# Recognition of an inhibitor I9 domain by an antibody Fv

The target is an inhibitor I9 domain-containing protein from Ustilaginomycotina.

Target sequence: MKPYMVIFRDGAPQASIDAQIADIEGKGGKVTHKYNSSIMRGFAATIPDDHAQTLRAVSEGGKHEHIEYIEPDSEVRTQ

Starting Fv, numbered sequentially along each chain: VH: QVQLQESGPGLVEPSGTLSLTCAVSGGSVSDPYAWTWVRQTPGTGLEWIGEILANGKTGYNPSLKSRVTISVDKSKNQFSLKLSSVIAADTAAYYCARNRLGTLSLDYWGQGTLVTVSS VL: DIQMTQSPSSLSASVGDRVSITCRASQNIEYELNWYQQKPGKAPKLLINAASNLQSGVPSRVSGSGSGTDFTLTISSLQSEDFATYYCQQTDNEPYTFGQGTKVEIK

Here is the predicted structure of the unmutated complex.
Amino acid sequence: MKPYMVIFRDGAPQASIDAQIADIEGKGGKVTHKYNSSIMRGFAATIPDDHAQTLRAVSEGGKHEHIEYIEPDSEVRTQ
Amino acid sequence: QVQLQESGPGLVEPSGTLSLTCAVSGGSVSDPYAWTWVRQTPGTGLEWIGEILANGKTGYNPSLKSRVTISVDKSKNQFSLKLSSVIAADTAAYYCARNRLGTLSLDYWGQGTLVTVSS
Amino acid sequence: DIQMTQSPSSLSASVGDRVSITCRASQNIEYELNWYQQKPGKAPKLLINAASNLQSGVPSRVSGSGSGTDFTLTISSLQSEDFATYYCQQTDNEPYTFGQGTKVEIK
């Protein structure tokens, strides 16, 4: 489990964001912060490492319809 | 250590444009933070004005959106605030700050600069 | 806009006292709340993010608690350097609004 930022493309439906939150929490992760702003939509969460690697691979390849990118959150929240 | 410093005229005439610059040192405006302006008016406390990412994407307080522009100058390592059509209620101390995106917290602030709107 | 209401607006206390400041949000903001300290003539200083995460260099007598709509900043044994104005800020939704402040004065 490590902290990540998951950032969605402009225009991503809220239902897609909510579904990703539910998927992460169903795998034992925890959403720690929500972003709902003009500059950024998405969330910060602790995510199982294997699930995070899967999401990063799909997102970096441009293959995820709604996730723009996912990055490790190296700041603030204790591990 | 990141340091932020506001600069600009301390006196602006009504209906004019308030223009401030924040110089960033010990870090880069290209780093993945939101570069933020906050003001503090006597008696009303702190008000978030808006913020900008290095890629130029902005978010503004709806109460000021029609009059505010925030911009970033990567070559000078600065970001700026323009507030047009100023009125007496815009008299405030203006702060620049860095928004740490993972936590949405303002972890470094400038010293602030007082801007007075006076005829 | 989410309104943030602090209570009390001011308080007087003695060194060694335990003080608590509350912050109420007009809607559920989970734990997306920051606390700042501001001394006269100075910029605000971040004390706490996400309701309870103490920033580096902030003394352990300072703590934050709460979630949802009700949040508390506590100073367990007030020191002379703690006389300041304290602000909460919500980060759940734009615009990121602040409470009106709580001034802590020496009795």
């Amino acid at each position: 489990m490590k902290p990540y930022m998951v950032i969605f493309r402009d225009g991503a439906p809220q239902a897609s964001i909510d579904a990703q939150i539910a998927d992460i929490e169903g795998k034992g992760g925890k959403v720690t912060h929500k972003y709902n702003s003009s500059i950024m939509r998405g969330f910060a969460a602790t995510i199982p490492d294997d699930h995070a690697q899967t999401l990063r691979a799909v997102s970096e390849g441009g293959k995820h319809e709604h996730i723009e990118y996912i990055e490790p959150d190296s700041e603030v929240r204790t591990q | 250590q990141v340091q932020l410093q506001e600069s600009g005229p301390g006196l602006v005439e009504p209906s004019g444009t308030l223009s401030l610059t924040c110089a960033v040192s010990g870090g880069s405006v290209s780093d993945p933070y939101a570069w933020t302006w906050v003001r503090q008016t006597p008696g009303t406390g702190l008000e978030w004005i808006g913020e900008i990412l290095a890629n130029g994407k902005t978010g503004y307080n709806p109460s000021l959106k029609s009059r505010v522009t925030i911009s970033v100058d990567k070559s000078k390592n600065q970001f700026s605030l323009k507030l047009s059509s100023v009125i007496a209620a815009d008299t405030a101390a203006y702060y620049c700050a860095r928004n740490r995106l993972g936590t949405l917290s303002l972890d470094y602030w400038g010293q602030g600069t007082l801007v007075t709107v006076s005829s | 806009d989410i309104q943030m209401t602090q209570s009390p607006s001011s308080l007087s206390a003695s060194v060694g006292d335990r003080v608590s400041i509350t912050c109420r949000a007009s809607q559920n903001i989970e734990y997306e709340l920051n606390w700042y300290q501001q001394k006269p003539g100075k910029a605000p200083k971040l004390l706490i993010n996400a309701a309870s995460n103490l920033q580096s260099g902030v003394p352990s007598r300072v703590s934050g608690s709460g979630s949802g709509t009700d949040f508390t900043l506590t100073i367990s044994s007030l020191q002379s350097e703690d006389f300041a104005t304290y602000y909460c800020q919500q980060t759940d939704n734009e615009p990121y609004t602040f409470g009106q402040g709580t001034k802590v004065e020496i009795k």

All structures and binding effects here are computed predictions, and experiments might show otherwise.

## 1. Heavy-chain L101→I and G102→K, light-chain N93→Q

In CDR-H3, L101 packs against target M40, and both it and G102 make backbone hydrogen bonds to target Y35. Light-chain N93 hydrogen-bonds to target N36. With these edits, the complex is predicted to hold as before, so the starting design stays.

K102 reaches target M5 and forms a salt bridge with target D73, but I101 and Q93 lose their predecessors' hydrogen bonds. Gains and losses may cancel.

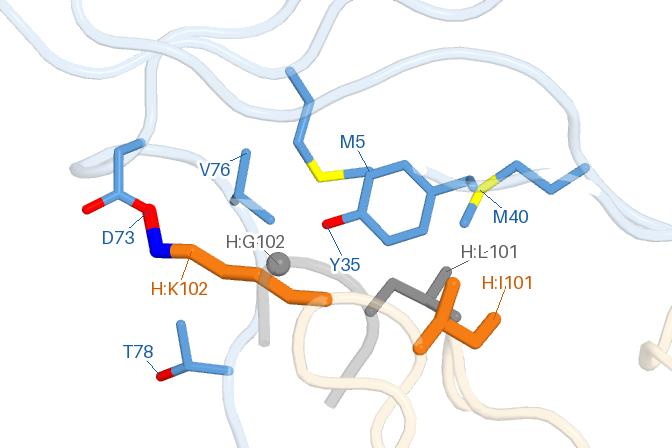
Heavy-chain G102→K and L101→I near target M5, Y35, M40 and D73, with old side chains gray, new ones orange and target residues blue. In every panel, a dashed line is a polar contact in that particular model; the text counts only contacts that most of the models share.

## 2. Heavy-chain P32→L, T58→R and G59→V

P32 in CDR-H1 has no steady contact, while T58 and G59 in CDR-H2 graze target S38 and I39. Relative to the starting design, these edits strengthen the predicted association, and all are carried forward.

The pose shifts. L32 lies against target M5, Y69 and E71, V59 meets target I39, and R58 stays peripheral. Heavy-chain R100 gains a salt bridge to target D73. Added nonpolar contact is a plausible cause, though no edit can be credited alone.

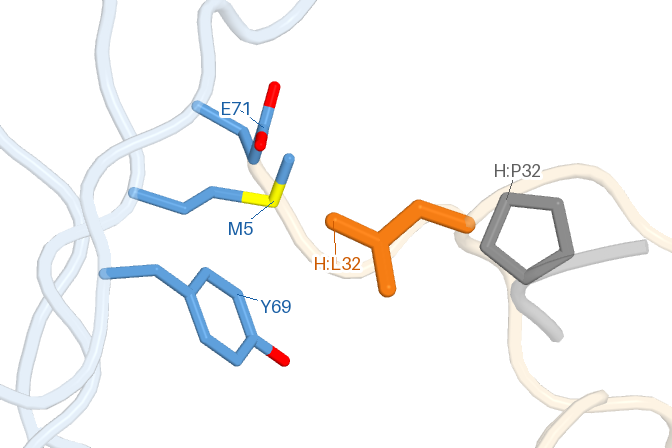
Heavy-chain P32→L with target M5, Y69 and E71.

## 3. Heavy-chain G102→M

G102 only brushes the target around M5, Y35, A44 and D73. With methionine in place, predicted binding is about the same as for the best design so far, and glycine stays.

M102 packs against target P3, Y4, M5, A44 and D73, so there is room for a side chain. The loss of heavy-chain R100's salt bridge to target E75 may offset the gain.

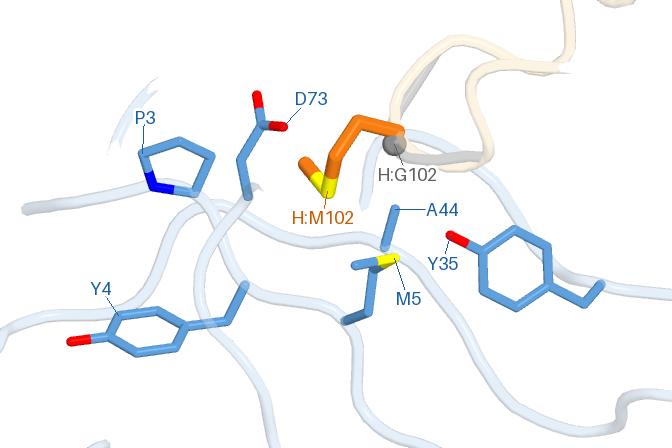
Heavy-chain G102→M with target P3, Y4, M5, A44 and D73.

## 4. Heavy-chain R98→Y

R98, at the base of CDR-H3, forms a salt bridge with target E75. Predicted affinity diminishes against the best design so far, and the edit is dropped.

Y98 finds no lasting contact. A neutral ring cannot replace the charge pairing, which probably explains the loss.

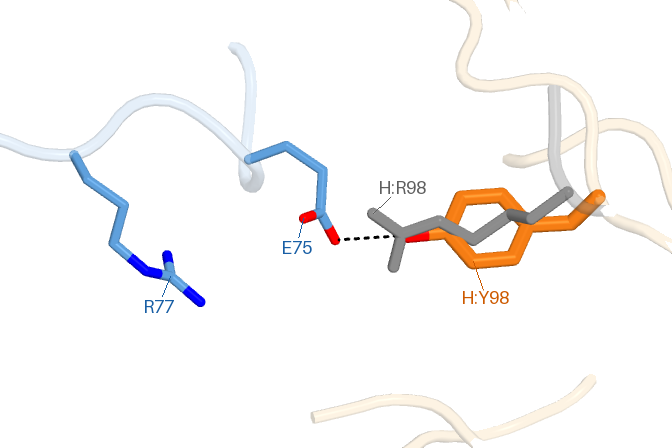
Heavy-chain R98→Y with target E75 and R77.

## 5. Heavy-chain L32→G, light-chain D92→N

L32 rests on target M5, Y69 and E71, while D92 in CDR-L3 grazes target N36. Versus the best design so far, this variant is predicted to be the weaker binder and is set aside.

G32 loses that packing, whereas N92 sits much as aspartate did. The missing leucine is the likelier cause, although the edits are not separated.

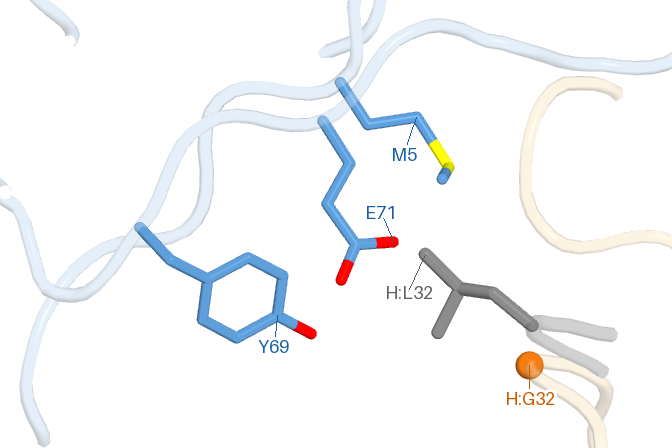
Heavy-chain L32→G with target M5, Y69 and E71.

## 6. Heavy-chain L101→Y

L101 contacts target M40 with its side chain and target Y35 with its backbone. Owing to this edit, the modelled complex strengthens, and tyrosine is carried forward.

Y101 keeps the backbone bond, packs against target Y35, S37 and M40, and hydrogen-bonds to S37. A ring with a polar tip appears to suit this partly nonpolar, partly polar surface.

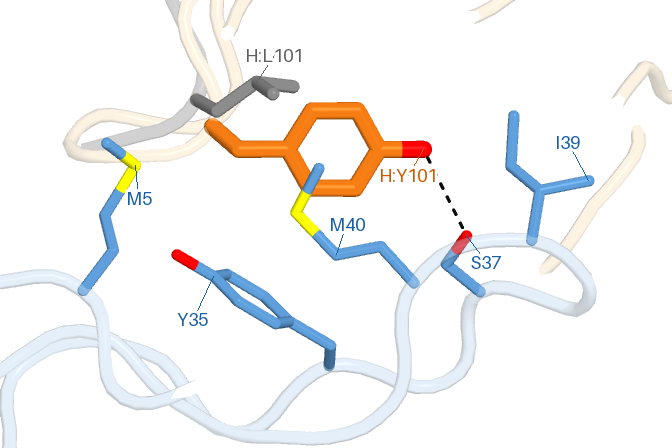
Heavy-chain L101→Y with target Y35, S37 and M40.

## 7. Heavy-chain R58→T and R100→D

R58 lightly touches target I39, and R100 pairs with target D73. Relative to the best design so far, these edits greatly weaken the predicted association and are discarded.

T58 remains marginal, and D100 pairs with target R77 in a shifted pose. Heavy-chain L104 leaves target H33 and Y35, and heavy-chain Y101 loses its backbone bond. Reversing the charge beside acidic target D73 and E75 probably drives the disruption.

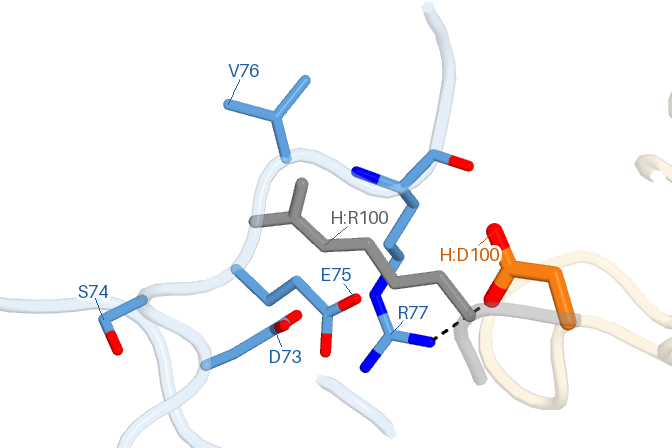
Heavy-chain R100→D with target D73, E75 and R77.

## 8. Heavy-chain G102→M and T103→I

Both CDR-H3 residues make only glancing contacts, including with target H33 and D73. With the pair of edits in place, predicted binding is far weaker than for the best design so far, and neither is kept.

Both new side chains settle against target H33 as the pose shifts. Heavy-chain R100 loses its salt bridge and Y101 its backbone bond, suggesting that the loop cannot accommodate both substitutions in its former position.

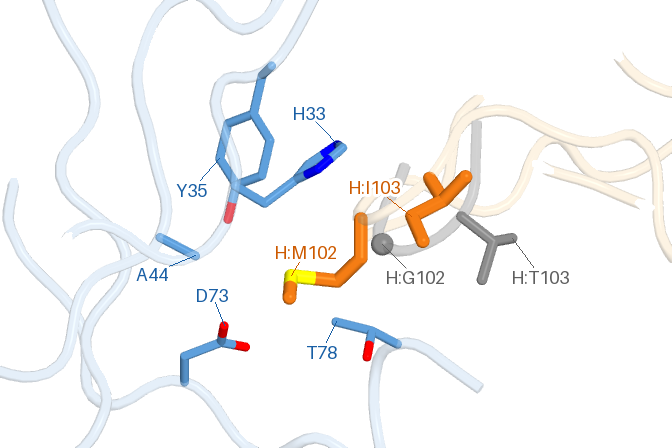
Heavy-chain G102→M and T103→I near target H33, Y35 and D73, with the old binder laid onto the new pose.

## 9. Heavy-chain V59→E and R100→L

V59 packs against target I39, and R100 supplies the charge partner for target D73. Predicted affinity falls far below that of the best design so far, and the variant is rejected.

No reliable pose emerges, so new contacts cannot be described. Either a charge beside the target's isoleucine or the removal of the salt bridge could be responsible.

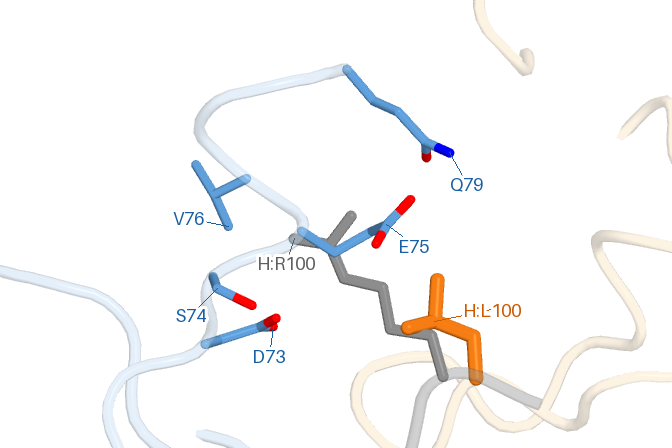
Heavy-chain R100→L with target D73, S74 and E75.

## 10. Heavy-chain G102→M

The glycine, in light contact with target M5, A44 and their surroundings, is again replaced alone, now beside heavy-chain Y101. Versus the best design so far, the variant is predicted to be an equally good binder and is not adopted.

M102 again covers target P3, Y4, M5, A44 and D73. Its tolerance here implicates heavy-chain T103→I, alone or combined with methionine, in the outcome of variant 8.

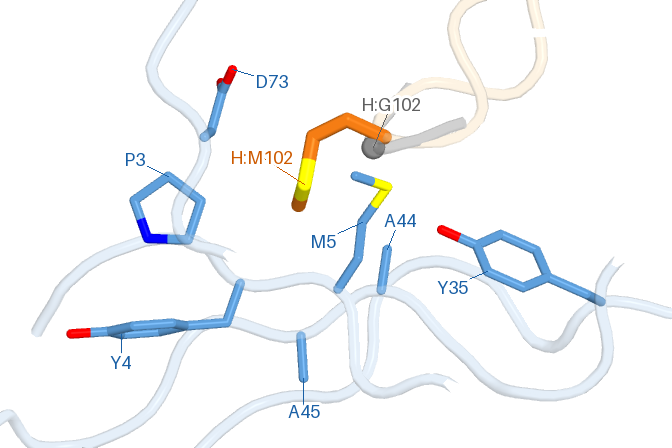
Heavy-chain G102→M with target P3, Y4, M5, A44 and D73.

## 11. Light-chain Y31→N and Y96→L

Y31 in CDR-L1 packs against target T32 and hydrogen-bonds to its backbone, while Y96 in CDR-L3 skims target S37. Owing to these edits, the complex is predicted to strengthen, and both are carried forward.

Neither new residue touches the target steadily. The contacts do not explain the gain, but these two rings are evidently dispensable in the model.

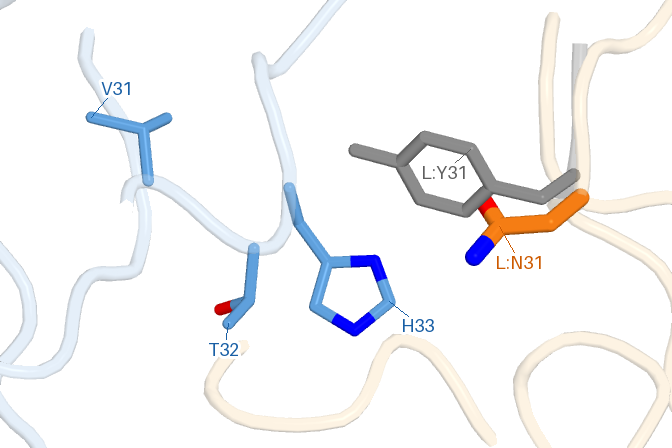
Light-chain Y31→N with target V31, T32 and H33.

## 12. Heavy-chain Y108→K

Y108, at the end of CDR-H3, makes slight contact with target E75. Relative to the best design so far, the edit leaves the predicted association unaltered, and tyrosine stays.

K108 forms no steady contact. A positive charge that is merely near an acid seems to add nothing.

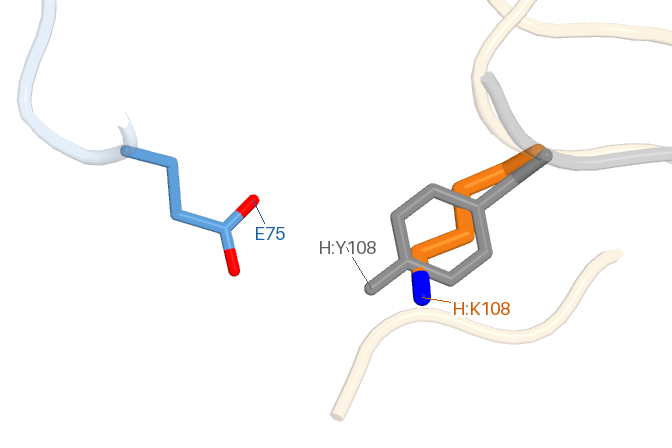
Heavy-chain Y108→K with target E75.

## 13. Heavy-chain G102→E

G102 sits loosely beside target M5, A44 and D73. With glutamate in place, predicted binding is much weaker than for the best design so far, and the edit is dropped.

E102 packs against target M5 and D73 and hydrogen-bonds to target S74, but its carboxylate lies close to that of D73. Repulsion probably outweighs the new bonds, since methionine and, in variant 1, lysine are tolerated here.

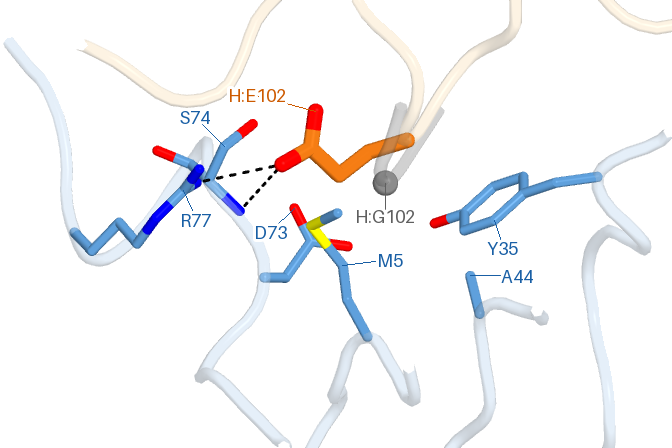
Heavy-chain G102→E with target M5, D73 and S74.

## 14. Heavy-chain Y101→F

Y101 contacts target Y35, S37 and M40, with hydrogen bonds to the first two. Predicted affinity drops sharply from that of the best design so far, so tyrosine stays.

F101 keeps the backbone bond and the packing on target Y35 and M40, but loses target S37. Only the hydroxyl has been removed, so its hydrogen bond is likely central to tyrosine's advantage.

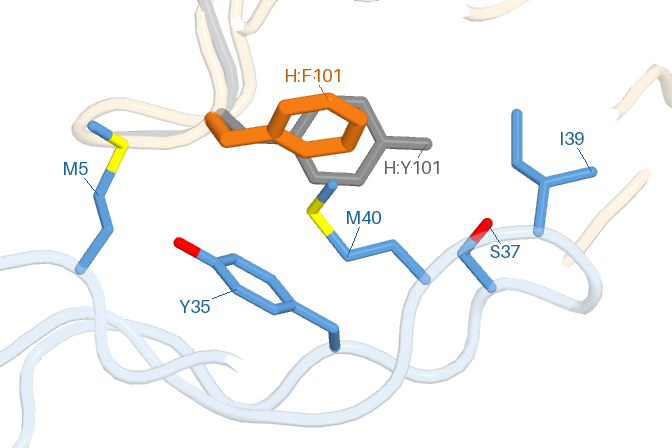
Heavy-chain Y101→F with target Y35, S37 and M40.

## 15. Light-chain D92→L

D92 now makes a backbone hydrogen bond to target N36. Versus the best design so far, the variant is expected to bind equally well and is not taken up.

L92 makes the same bond. A backbone contact can survive a very different side chain, which may explain the indifference.

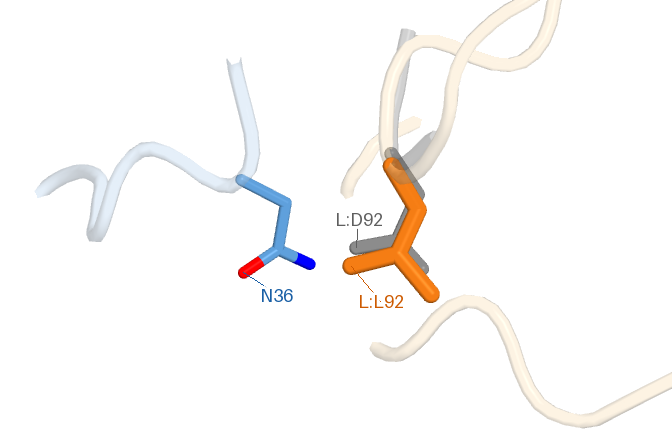
Light-chain D92→L with target N36.

## 16. Heavy-chain Y108→F, light-chain E32→Y

Y108 grazes target E75, while E32 in CDR-L1 packs against target H33 and hydrogen-bonds to it. Owing to these edits, the modelled complex weakens, and both are discarded.

F108 has no steady contact. Y32 still packs against target H33 but bonds to the backbone of target K34 instead, and heavy-chain Y101 loses its backbone bond. Since position 108 tolerates lysine, the light-chain edit is the likelier cause.

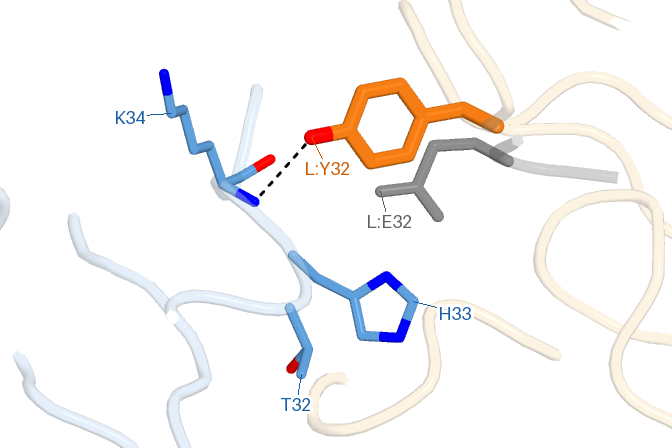
Light-chain E32→Y with target T32, H33 and K34.

## 17. Heavy-chain G102→L

G102 still makes only faint contact around target M5, A44 and D73. Relative to the best design so far, leucine strengthens the predicted association and is kept.

L102 packs against target P3, Y4, M5 and D73. In CDR-H1, heavy-chain D31 gains a hydrogen bond to target S74, and heavy-chain Y33 meets target D73. Methionine covers similar ground without benefit, so leucine's shorter, branched shape may matter, along with these neighboring adjustments.

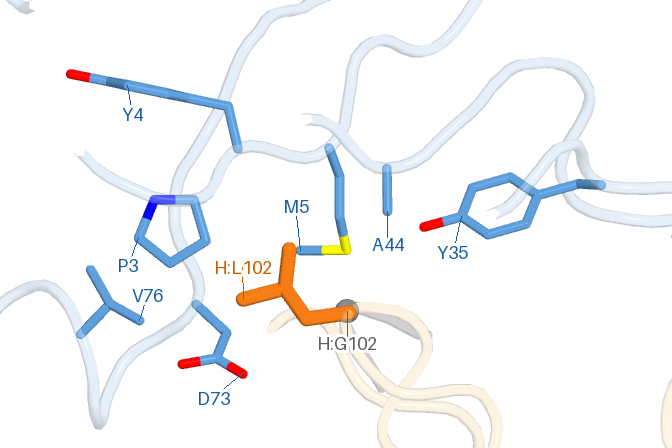
Heavy-chain G102→L with target P3, Y4, M5 and D73.

## The resulting design

Variant 17 is the best overall and is predicted to bind far better than the start. It carries heavy-chain P32→L, T58→R, G59→V, L101→Y and G102→L, with light-chain Y31→N and Y96→L.

Final sequences: VH: QVQLQESGPGLVEPSGTLSLTCAVSGGSVSDLYAWTWVRQTPGTGLEWIGEILANGKRVYNPSLKSRVTISVDKSKNQFSLKLSSVIAADTAAYYCARNRYLTLSLDYWGQGTLVTVSS VL: DIQMTQSPSSLSASVGDRVSITCRASQNIENELNWYQQKPGKAPKLLINAASNLQSGVPSRVSGSGSGTDFTLTISSLQSEDFATYYCQQTDNEPLTFGQGTKVEIK

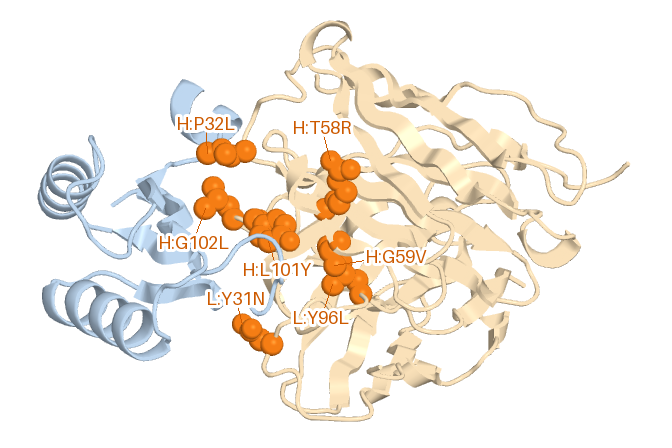
The whole final complex, with the target pale blue, the binder pale orange and side chains that differ from the start as orange spheres.

## What the target asks of a binder

The predictions favor an interface centered on CDR-H3. Heavy-chain position 101 calls for tyrosine, its ring against target Y35 and M40 and its hydroxyl at target S37. Position 102 does best with leucine against target P3, Y4 and M5. Heavy-chain arginines at 98 and 100 complement target E75 and D73.

Around this core, the favored designs place heavy-chain L32 on target M5, Y69 and E71, heavy-chain V59 on target I39, and light-chain E32 at target H33, although these residues are tested only alongside other edits. Heavy-chain 108 and light-chain 92 tolerate change.

The predictions disfavor acidic side chains near target D73, loss of either CDR-H3 arginine or the heavy-chain Y101 hydroxyl, and enlarging heavy-chain 102 and 103 together.